# Varying a nanobody against RNA polymerase subunit sigma-24

The target is RNA polymerase subunit sigma-24 from an unclassified Acidobacteriota bacterium, possibly just one domain of the protein.

Target sequence: MTAQEALFVSRLKANEDAAYDELVRTYSGPIYHVAYRMTGDAAEASDAVQDIFLKIFRNIGGFKGEAALKTWIFKIAFSEILNRLRWWKRRHRYATLSLDESPNGNTPGDGVADGGPTPEEVLQAKEREDAIQQALRRLSHEHRSIIVLRDIEGFSYTEIADVLGISMGTVKSRLARARADLKKSLMRYLSVRYL

Starting nanobody, numbered sequentially rather than by an antibody scheme: EVQLVESGGGLVQAGGSLRLSCAASGSIFGLYLMRWYRQAPGKQRELVASIGYVGNIEYVDSVKGRFTISRDNAENTLYLQMNSLKPEDTAVYYCWDTLLWLLGLDYWGQGTQVTVSS

This is the structural model for those sequences.
């Protein structure tokens, strides 16, 4: 933990309003993005962000600085997100079974037109983002977590091990399996003509 | 169709600066991990810097403090500001998109040549 980060943490522990405002400004976007990638739902992601910050505020006094502040924050974030996902899965298992084959937007190679950005190209990019988000949702929570941390947010293997509470060997093996599953899922929605 | 176009390279004297750009189209640019790589003649392509959506920036040790990676999600553009350039930084520089890699595509653009004279 850097000296600048240590000073910031001391301001948070001293309950400075400006430090808390800075924390929210710095981390709300990143936490929302992670929550959205994990849940696939903007409203659920927003609710998760609120709960995560409440937990951060309640627990910052006990933060010992043994890890980087970012790593500690995302440990709390993923714990909360995964708890929410497990709760929903247990209560809504049968409600989601009939939606595996969505009738809209599932045709692979729904072509991306070549050329400069047009209104049509903007719409096609949004449809592709929805397909990618659906592919993420088809992953197990464990596989989804490690893809989001590594391949979207760029956390190091050591940071991922700390955030998820797993060994480095598990990070590497789980990531390999998760990437294979994601690639299979993505091929349903994206053209294989990309080189 | 995804297109990644690197630009901003050139010939510069040691100690000088360059700003590289990577424009992306037809892709989910800015929502995934993006990277700069470089390849010197006769060497393997090596990671220079990476940037996650809003959180994580990493640099190889040889460029820390001299290079700055950034992204403009509204313009779908990735940047690499290179200061205090050294002859050892001479290489073709490439941008990289996690989505293409996940699809198993070995896509690399033309790159942009950076040449640093002594």
């Amino acid at each position: 933990m850097t000296a600048q980060e240590a000073l910031f943490v001391s301001r948070l522990k001293a309950n400075e309003d400006a430090a808390y405002d800075e924390l929210v400004r710095t981390y709300s976007g990143p936490i929302y993005h992670v929550a959205y990638r994990m849940t696939g739902d903007a409203a659920e992601a927003s609710d998760a962000v609120q709960d995560i910050f409440l937990k951060i505020f309640r627990n910052i006094g006990g933060f010992k600085g043994e890890a980087a502040l970012k790593t500690w924050i995302f440990k709390i974030a993923f714990s909360e997100i995964l708890n929410r996902l497990r709760w929903w899965k247990r209560r809504h298992r049968y409600a989601t079974l009939s939606l595996d084959e969505s009738p809209n937007g599932n045709t692979p190679g729904d072509g991306v037109a070549d050329g400069g950005p047009t209104p049509e190209e903007v719409l096609q990019a949004k449809e592709r983002e929805d397909a990618i988000q659906q592919a993420l949702r088809r992953l197990s929570h464990e596989h989804r977590s490690i893809i989001v941390l590594r391949d979207i947010e760029g956390f190091s293997y050591t940071e991922i091990a700390d955030v998820l509470g797993i060994s480095m060997g598990t990070v590497k093996s789980r990531l390999a399996r998760a990437r294979a599953d994601l690639k299979k899922s993505l091929m349903r929605y994206l053209s294989v003509r990309y080189l | 169709e995804v297109q990644l176009v690197e630009s901003g390279g050139g010939l510069v004297q040691a100690g000088g600066s360059l700003r590289l750009s990577c424009a992306a189209s037809g892709s989910i640019f800015g929502l995934y991990l993006m990277r700069w790589y470089r390849q010197a003649p006769g060497k393997q392509r090596e990671l220079v810097a990476s940037i996650g959506y809003v959180g994580n920036i990493e640099y190889v040790d040889s460029v820390k403090g001299r290079f700055t990676i950034s992204r403009d999600n509204a313009e779908n553009t990735l940047y690499l500001q290179m200061n205090s350039l050294k002859p050892e930084d001479t290489a073709v520089y490439y941008c990289w998109d996690t989505l293409l890699w996940l699809l198993g595509l070995d896509y690399w653009g033309q790159g942009t040549q950076v040449t640093v004279s002594s």

Every structure and binding outcome here was computed, not measured.

## 1. L103R

The complex between the target and the L103R variant was predicted to be far weaker than the starting complex. L103, in the binder's CDR3, had rested against the target's L186 and L190, and with arginine there the binder could not be placed reliably. A charged group probably suited this hydrophobic patch poorly. The starting design remained the running best.

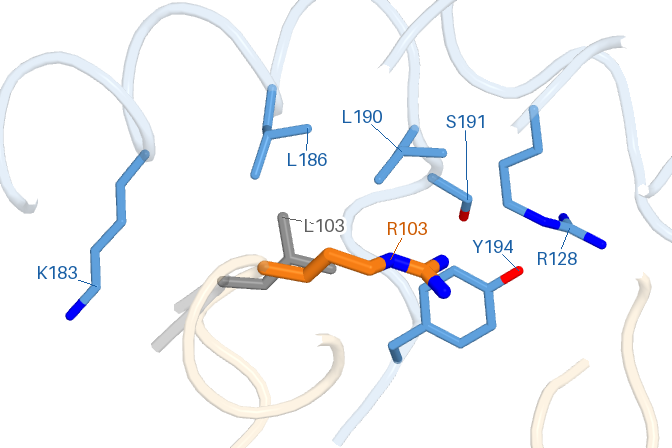
L103R near the target's L186 and L190, with the variant laid onto the earlier pose: old side chain gray, new one orange, target residues blue. Each close-up shows one of several predicted models, with close polar atoms joined by dashes; some don't hold up in repeat predictions, and the text doesn't count them.

## 2. W101D/L105I

Compared with the running best, the binder carrying W101D/L105I showed little change in predicted affinity. In CDR3, W101 had leaned on the target's R179, whereas aspartate found no lasting partner. L105 had no consistent contact, and isoleucine only grazed the target's Y194. The binder's L102 also picked up the target's D151. The tryptophan looked dispensable, though these changes could have offset one another. Neither substitution was kept.

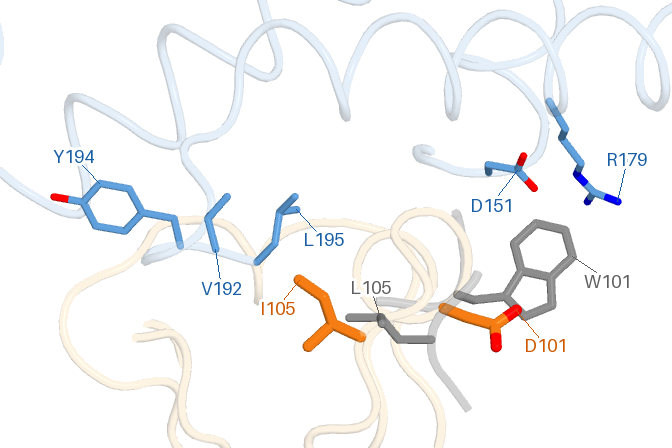
W101D/L105I with the target's D151, R179 and Y194.

## 3. L100D

L100D had essentially no effect on predicted binding and was set aside. This CDR3 leucine had no stable hold on the target, and aspartate merely brushed the target's R128. Elsewhere, the binder's E58 gained a salt bridge to the target's R150 and the binder's L102 reached the target's I132, without evident benefit.

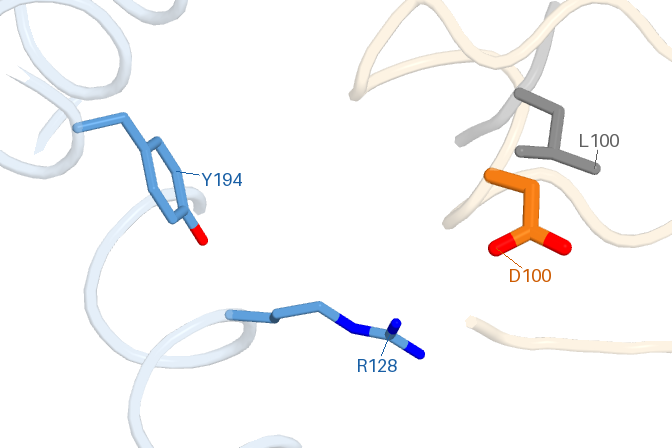
L100D with the target's R128 and Y194.

## 4. Y107F

Y107F was expected to leave the binder holding the target about as tightly as before. Neither tyrosine nor phenylalanine at this CDR3 position made lasting contact, so the hydroxyl presumably had no job at the interface. The running best stood.

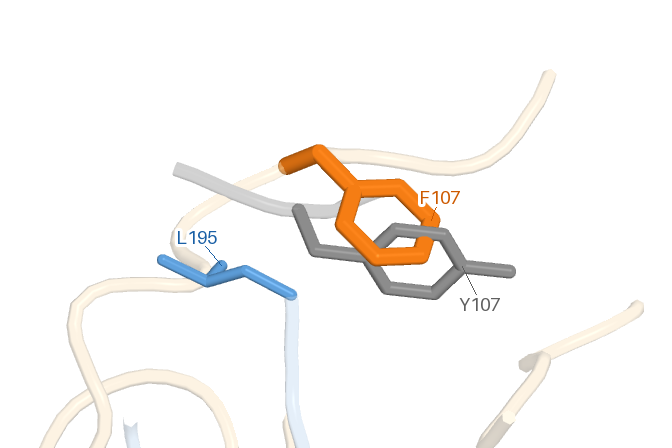
Y107F with the target's L195.

## 5. L33I/L105F

The modelled complex with the L33I/L105F variant was much weaker than that of the running best, and both substitutions were dropped. L33, in CDR1, had touched the target's I152 and G154 and shared a backbone hydrogen bond with I152, while L105 had no regular partner. The variant had no dependable binding pose. A side chain branching close to the backbone might have disturbed that bond, but the added ring at 105 could also have been responsible.

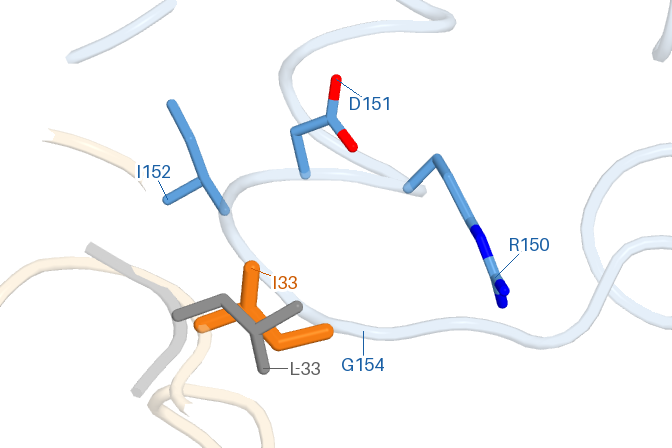
L33I with the target's R150, D151, I152 and G154.

## 6. L33D

Relative to the running best, the binder carrying L33D showed a predicted loss of affinity. Aspartate gave up leucine's contacts with the target's I152 and G154 and lay against D151, to which its backbone hydrogen bond also moved. That put an acid beside an acid, while the binder's R35 came near the target's positive R179. Like-charge repulsion was a plausible cause, and the leucine stayed.

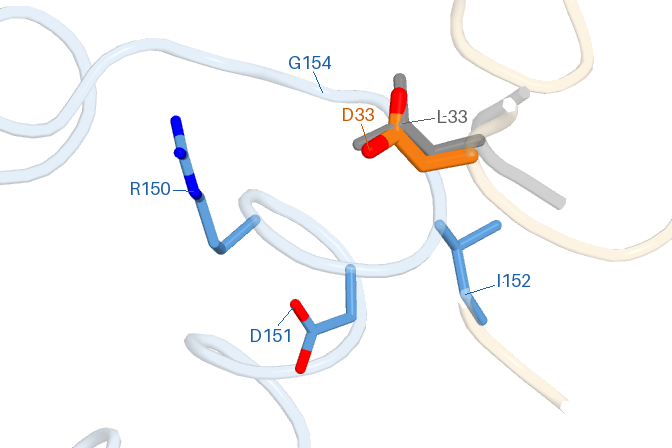
L33D with the target's D151, I152 and G154.

## 7. L102E/L105Y

L102E/L105Y weakened predicted binding and was not kept. The binder's L102 had nestled against the target's R179 and L182, whereas L105 had not engaged the target consistently. The variant's placement was too uncertain to read contacts from. Putting a charge where a hydrophobic side chain had fitted may have been costly, but its effect could not be separated from the tyrosine's.

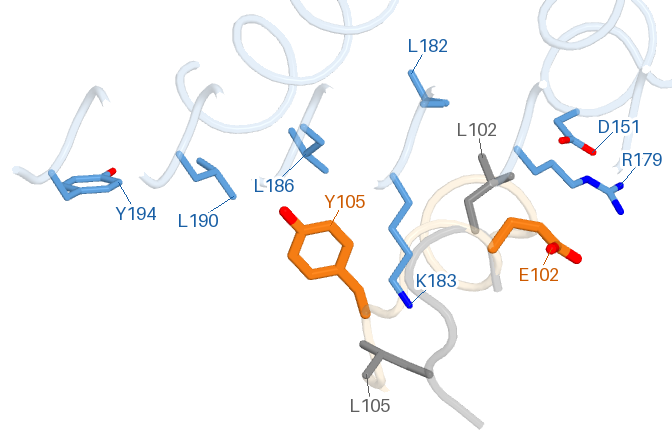
L102E/L105Y with the target's R179, L182 and Y194.

## 8. N56Y/L103H

N56Y/L103H was expected to leave the binder holding the target far less tightly, and no trustworthy pose emerged. N56, in CDR2, had hydrogen-bonded to the target's K70 and the backbone of E153, and had touched G154. Tyrosine would struggle to reproduce those short-range bonds, and histidine was a more polar partner than L103 for the target's L186 and L190. Either could explain the result, and neither was retained.

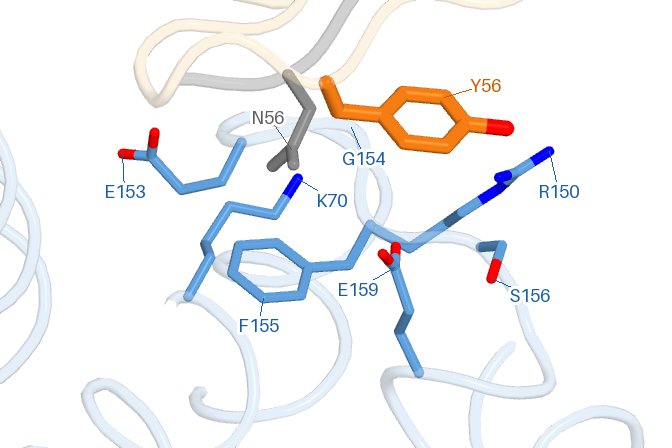
N56Y with the target's K70, E153 and G154.

## 9. Y107L

The complex with the Y107L variant was predicted to be about as tight as that of the running best. Leucine, like the two aromatic residues before it, formed no persistent contact, suggesting that this end of CDR3 contributed little to the interface. Tyrosine stayed.

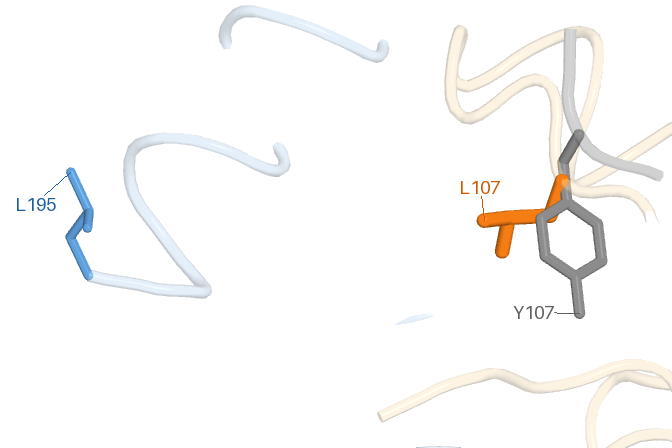
Y107L with the target's L195.

## 10. L102I

Against the running best, the binder carrying L102I showed a large gain in predicted affinity. Isoleucine preserved leucine's contacts with the target's R179 and L182 and added D151 and K183. The two side chains are equally large and both hydrophobic, so shape was the likely difference: isoleucine's earlier branch seemed to fit better among L182 and the carbon stems of its charged neighbours. This variant became the running best.

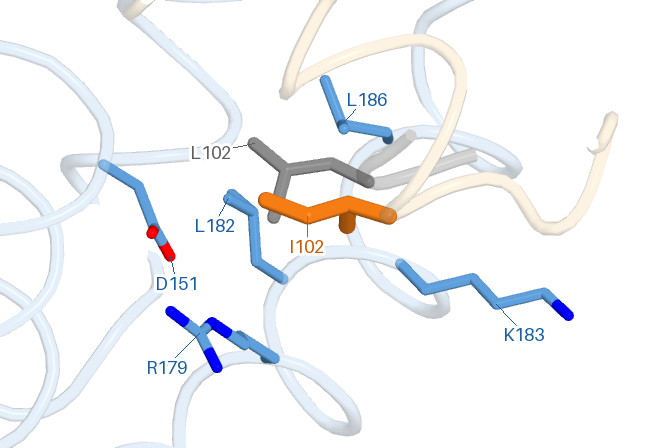
L102I with the target's D151, R179, L182 and K183.

## 11. G52T

G52T greatly weakened predicted binding and was discarded. This CDR2 glycine had only skimmed the target's I152, E153 and G154. Threonine pressed against E153, but the binder's Y53, V54 and N56 lost hydrogen bonds to the target's I152, E153 and K70, respectively. Having no side chain apparently let glycine bring the loop close enough to make those bonds.

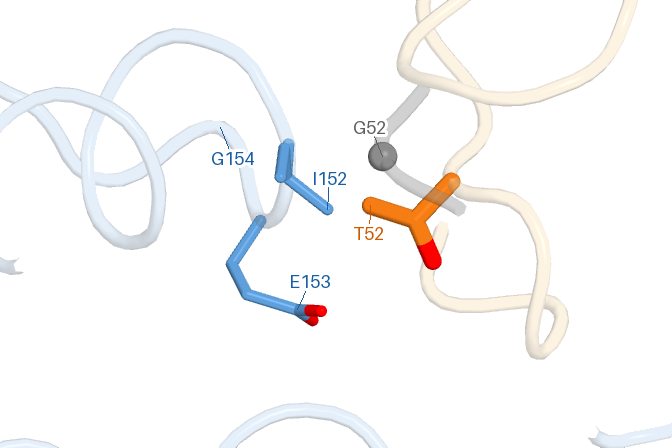
G52T with the target's I152, E153 and G154.

## 12. Y32R

Y32R was expected to leave the binder holding the target less tightly. The CDR1 tyrosine had lain against the target's I132, D151 and I152, whereas arginine lost I132 and only glanced off the other two. Despite the nearby acid, this site seemed to prefer a broad ring against its isoleucines to a flexible, charged chain. The running best was unchanged.

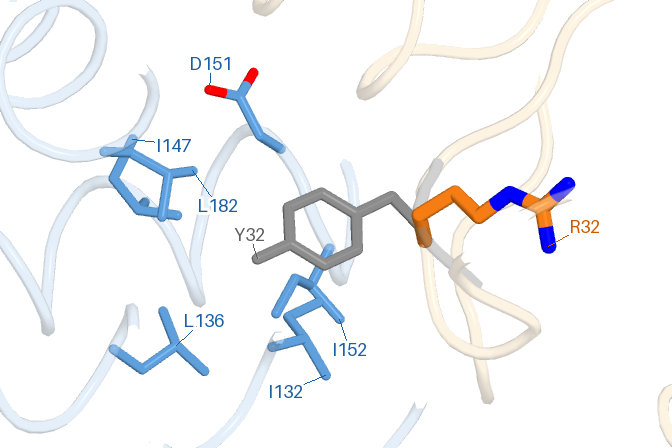
Y32R with the target's I132, D151 and I152.

## 13. V54S

The complex with the V54S variant was predicted to be tighter than that of the running best. In CDR2, valine had touched the target's P30, H33 and E153, with a backbone hydrogen bond to E153. Serine lost H33 but kept P30 and the backbone bond, and added a side-chain hydrogen bond to E153. The binder's Y53 also settled against the target's I152. A small hydroxyl probably suited the glutamate better than a methyl group did. V54S joined L102I in the running best.

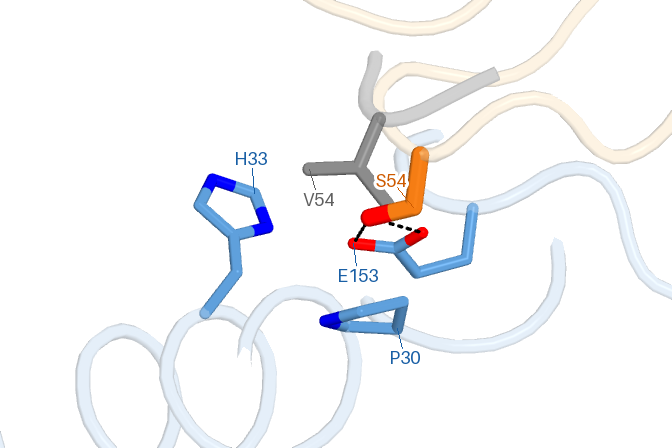
V54S with the target's P30, H33 and E153.

## 14. Y32F/L33R

Compared with the running best, the binder carrying Y32F/L33R gained predicted affinity, and both CDR1 substitutions were carried forward. Y32 had been touching the target's I132 and I152, and phenylalanine added D151 and L182. L33 by now lay against the target's D151, sharing a backbone hydrogen bond with it. Arginine kept that bond, formed a salt bridge with D151 and hydrogen-bonded to the target's R150 backbone, although it also approached the positive charges of R150 and R179.

A more hydrophobic ring and a complementary charge both made chemical sense, the latter fitting aspartate's poorer showing at 33. Neither substitution was tried alone, so the credit belonged to the pair.

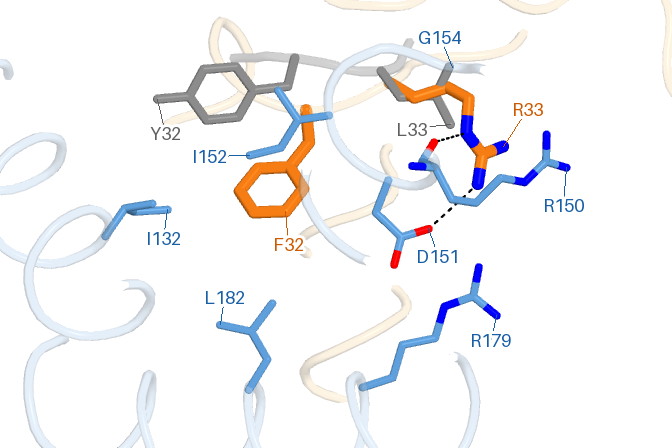
Y32F/L33R with the target's I132, R150, D151, I152 and L182.

## 15. W101Y

W101Y left predicted binding essentially unchanged and was not adopted. Tyrosine leaned on the target's R179 as tryptophan had, so the smaller ring seemed sufficient. The binder's framework residue V2 lost its backbone hydrogen bond to the target's L195 at no apparent cost.

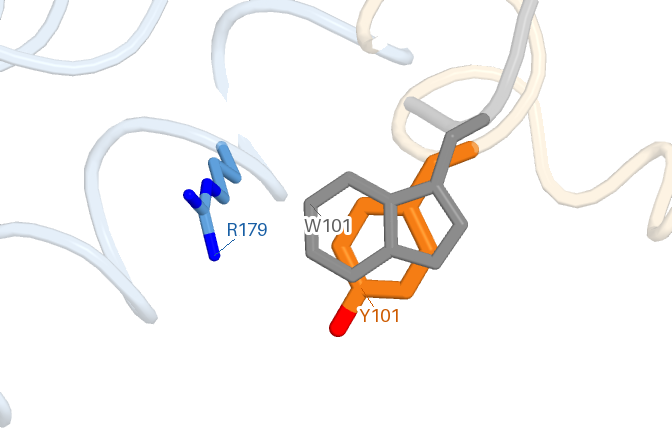
W101Y with the target's R179.

## 16. W101E

W101E was expected to leave the binder holding the target about as tightly. Glutamate replaced the ring's contact with the target's R179 with a salt bridge. The binder's E58 also paired with the target's R150, and the binder's R35 no longer sat near that like charge. These attractive-looking contacts did not explain the flat result. Position 101 appeared simply tolerant, and tryptophan stayed.

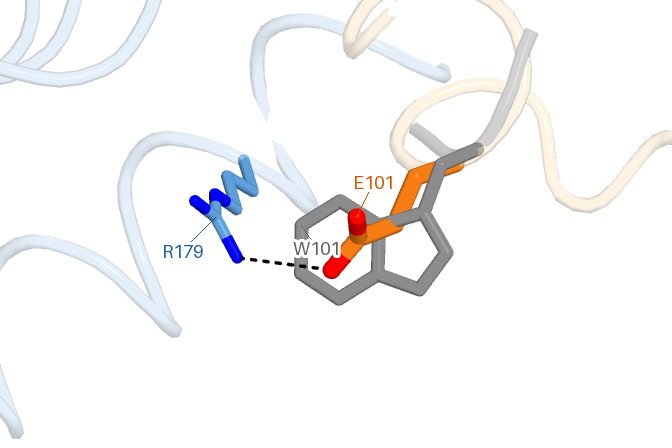
W101E with the target's R179.

## 17. I28S

The complex with the I28S variant was predicted to be about as tight as that of the running best, which stood. This CDR1 isoleucine had contacted the target's R128, I132, L190 and L195, while serine only grazed A125 and R128. The binder's V2 lost its backbone bond to the target's L195, and its L103 lost touch with that residue too. The binder's F29 gained contact with the target's R128 and may have compensated, but the contacts did not fully explain such tolerance.

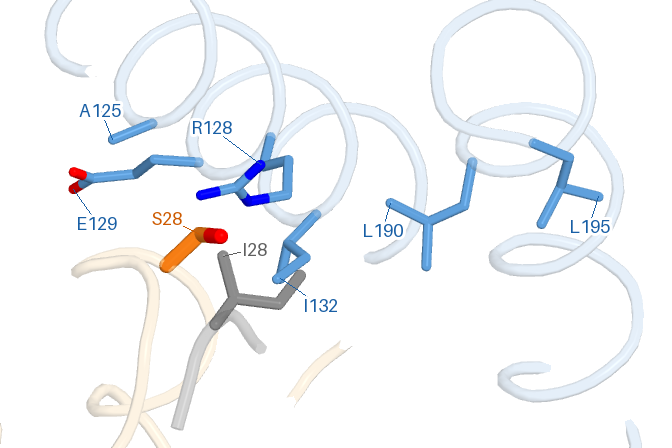
I28S with the target's A125, R128, I132, L190 and L195.

## 18. S54R

Relative to the running best, the binder carrying S54R lost predicted affinity, so serine stayed. Arginine lay against the target's H33 and E153 but gave up P30 and the hydrogen bonds to E153, with no salt bridge in return. The binder's L103 also lost the target's L195. The long side chain probably could not adopt the close geometry open to serine and, in part, valine.

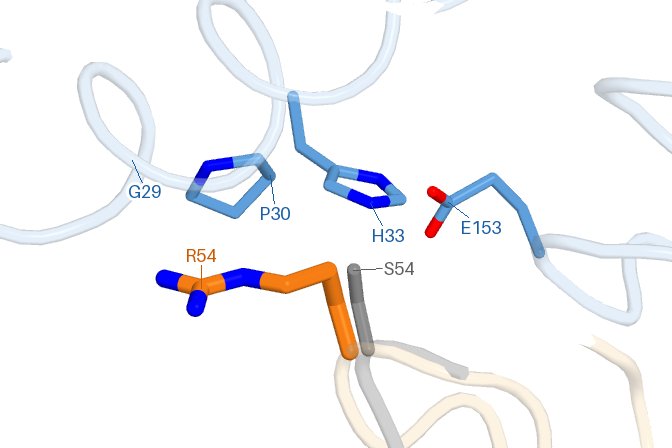
S54R with the target's P30, H33 and E153.

## The best design

The best design overall carried Y32F/L33R/V54S/L102I. It had a confidently modelled interface and was predicted to bind far more tightly than the starting nanobody.

Final sequence: EVQLVESGGGLVQAGGSLRLSCAASGSIFGLFRMRWYRQAPGKQRELVASIGYSGNIEYVDSVKGRFTISRDNAENTLYLQMNSLKPEDTAVYYCWDTLLWILGLDYWGQGTQVTVSS

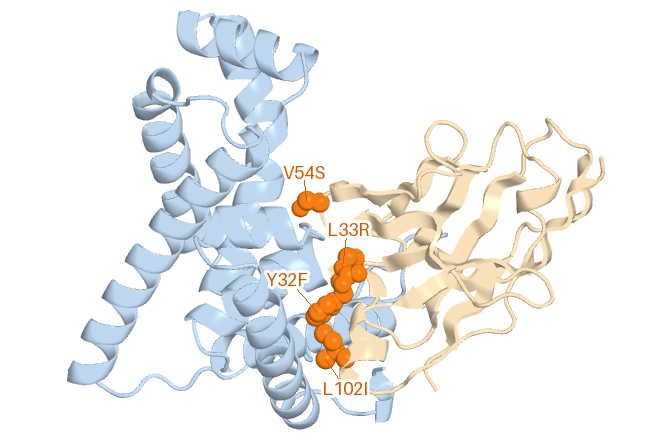
The whole final complex, with the target pale blue, the binder pale orange and side chains that differ from the start as orange spheres.

## What this target wants from a binder

In CDR3, the predictions favored hydrophobic side chains at binder positions 102 and 103. Isoleucine at 102, against the target's D151, R179, L182 and K183, gave the largest predicted gain. Leucine at 103 met the target's L186, and both variants with something more polar there fared far worse, although only arginine was tried alone.

In CDR1, they favored phenylalanine at 32, against the target's I132, I152 and L182, together with arginine at 33 facing D151. In CDR2, they favored a close, hydrogen-bonded approach to the target's I152 and E153, with glycine at 52 and serine at 54. The binder's N56 also bonded to the target's K70 and E153, but its importance was never isolated.

The predictions argued against arginine at 32, 54 or 103, aspartate at 33, and added bulk at 52. Binder positions 28, 100, 101 and 107 tolerated the substitutions tried, while 105 was only ever changed in pairs. A new salt bridge did not guarantee a predicted gain, and a small change in shape could matter more.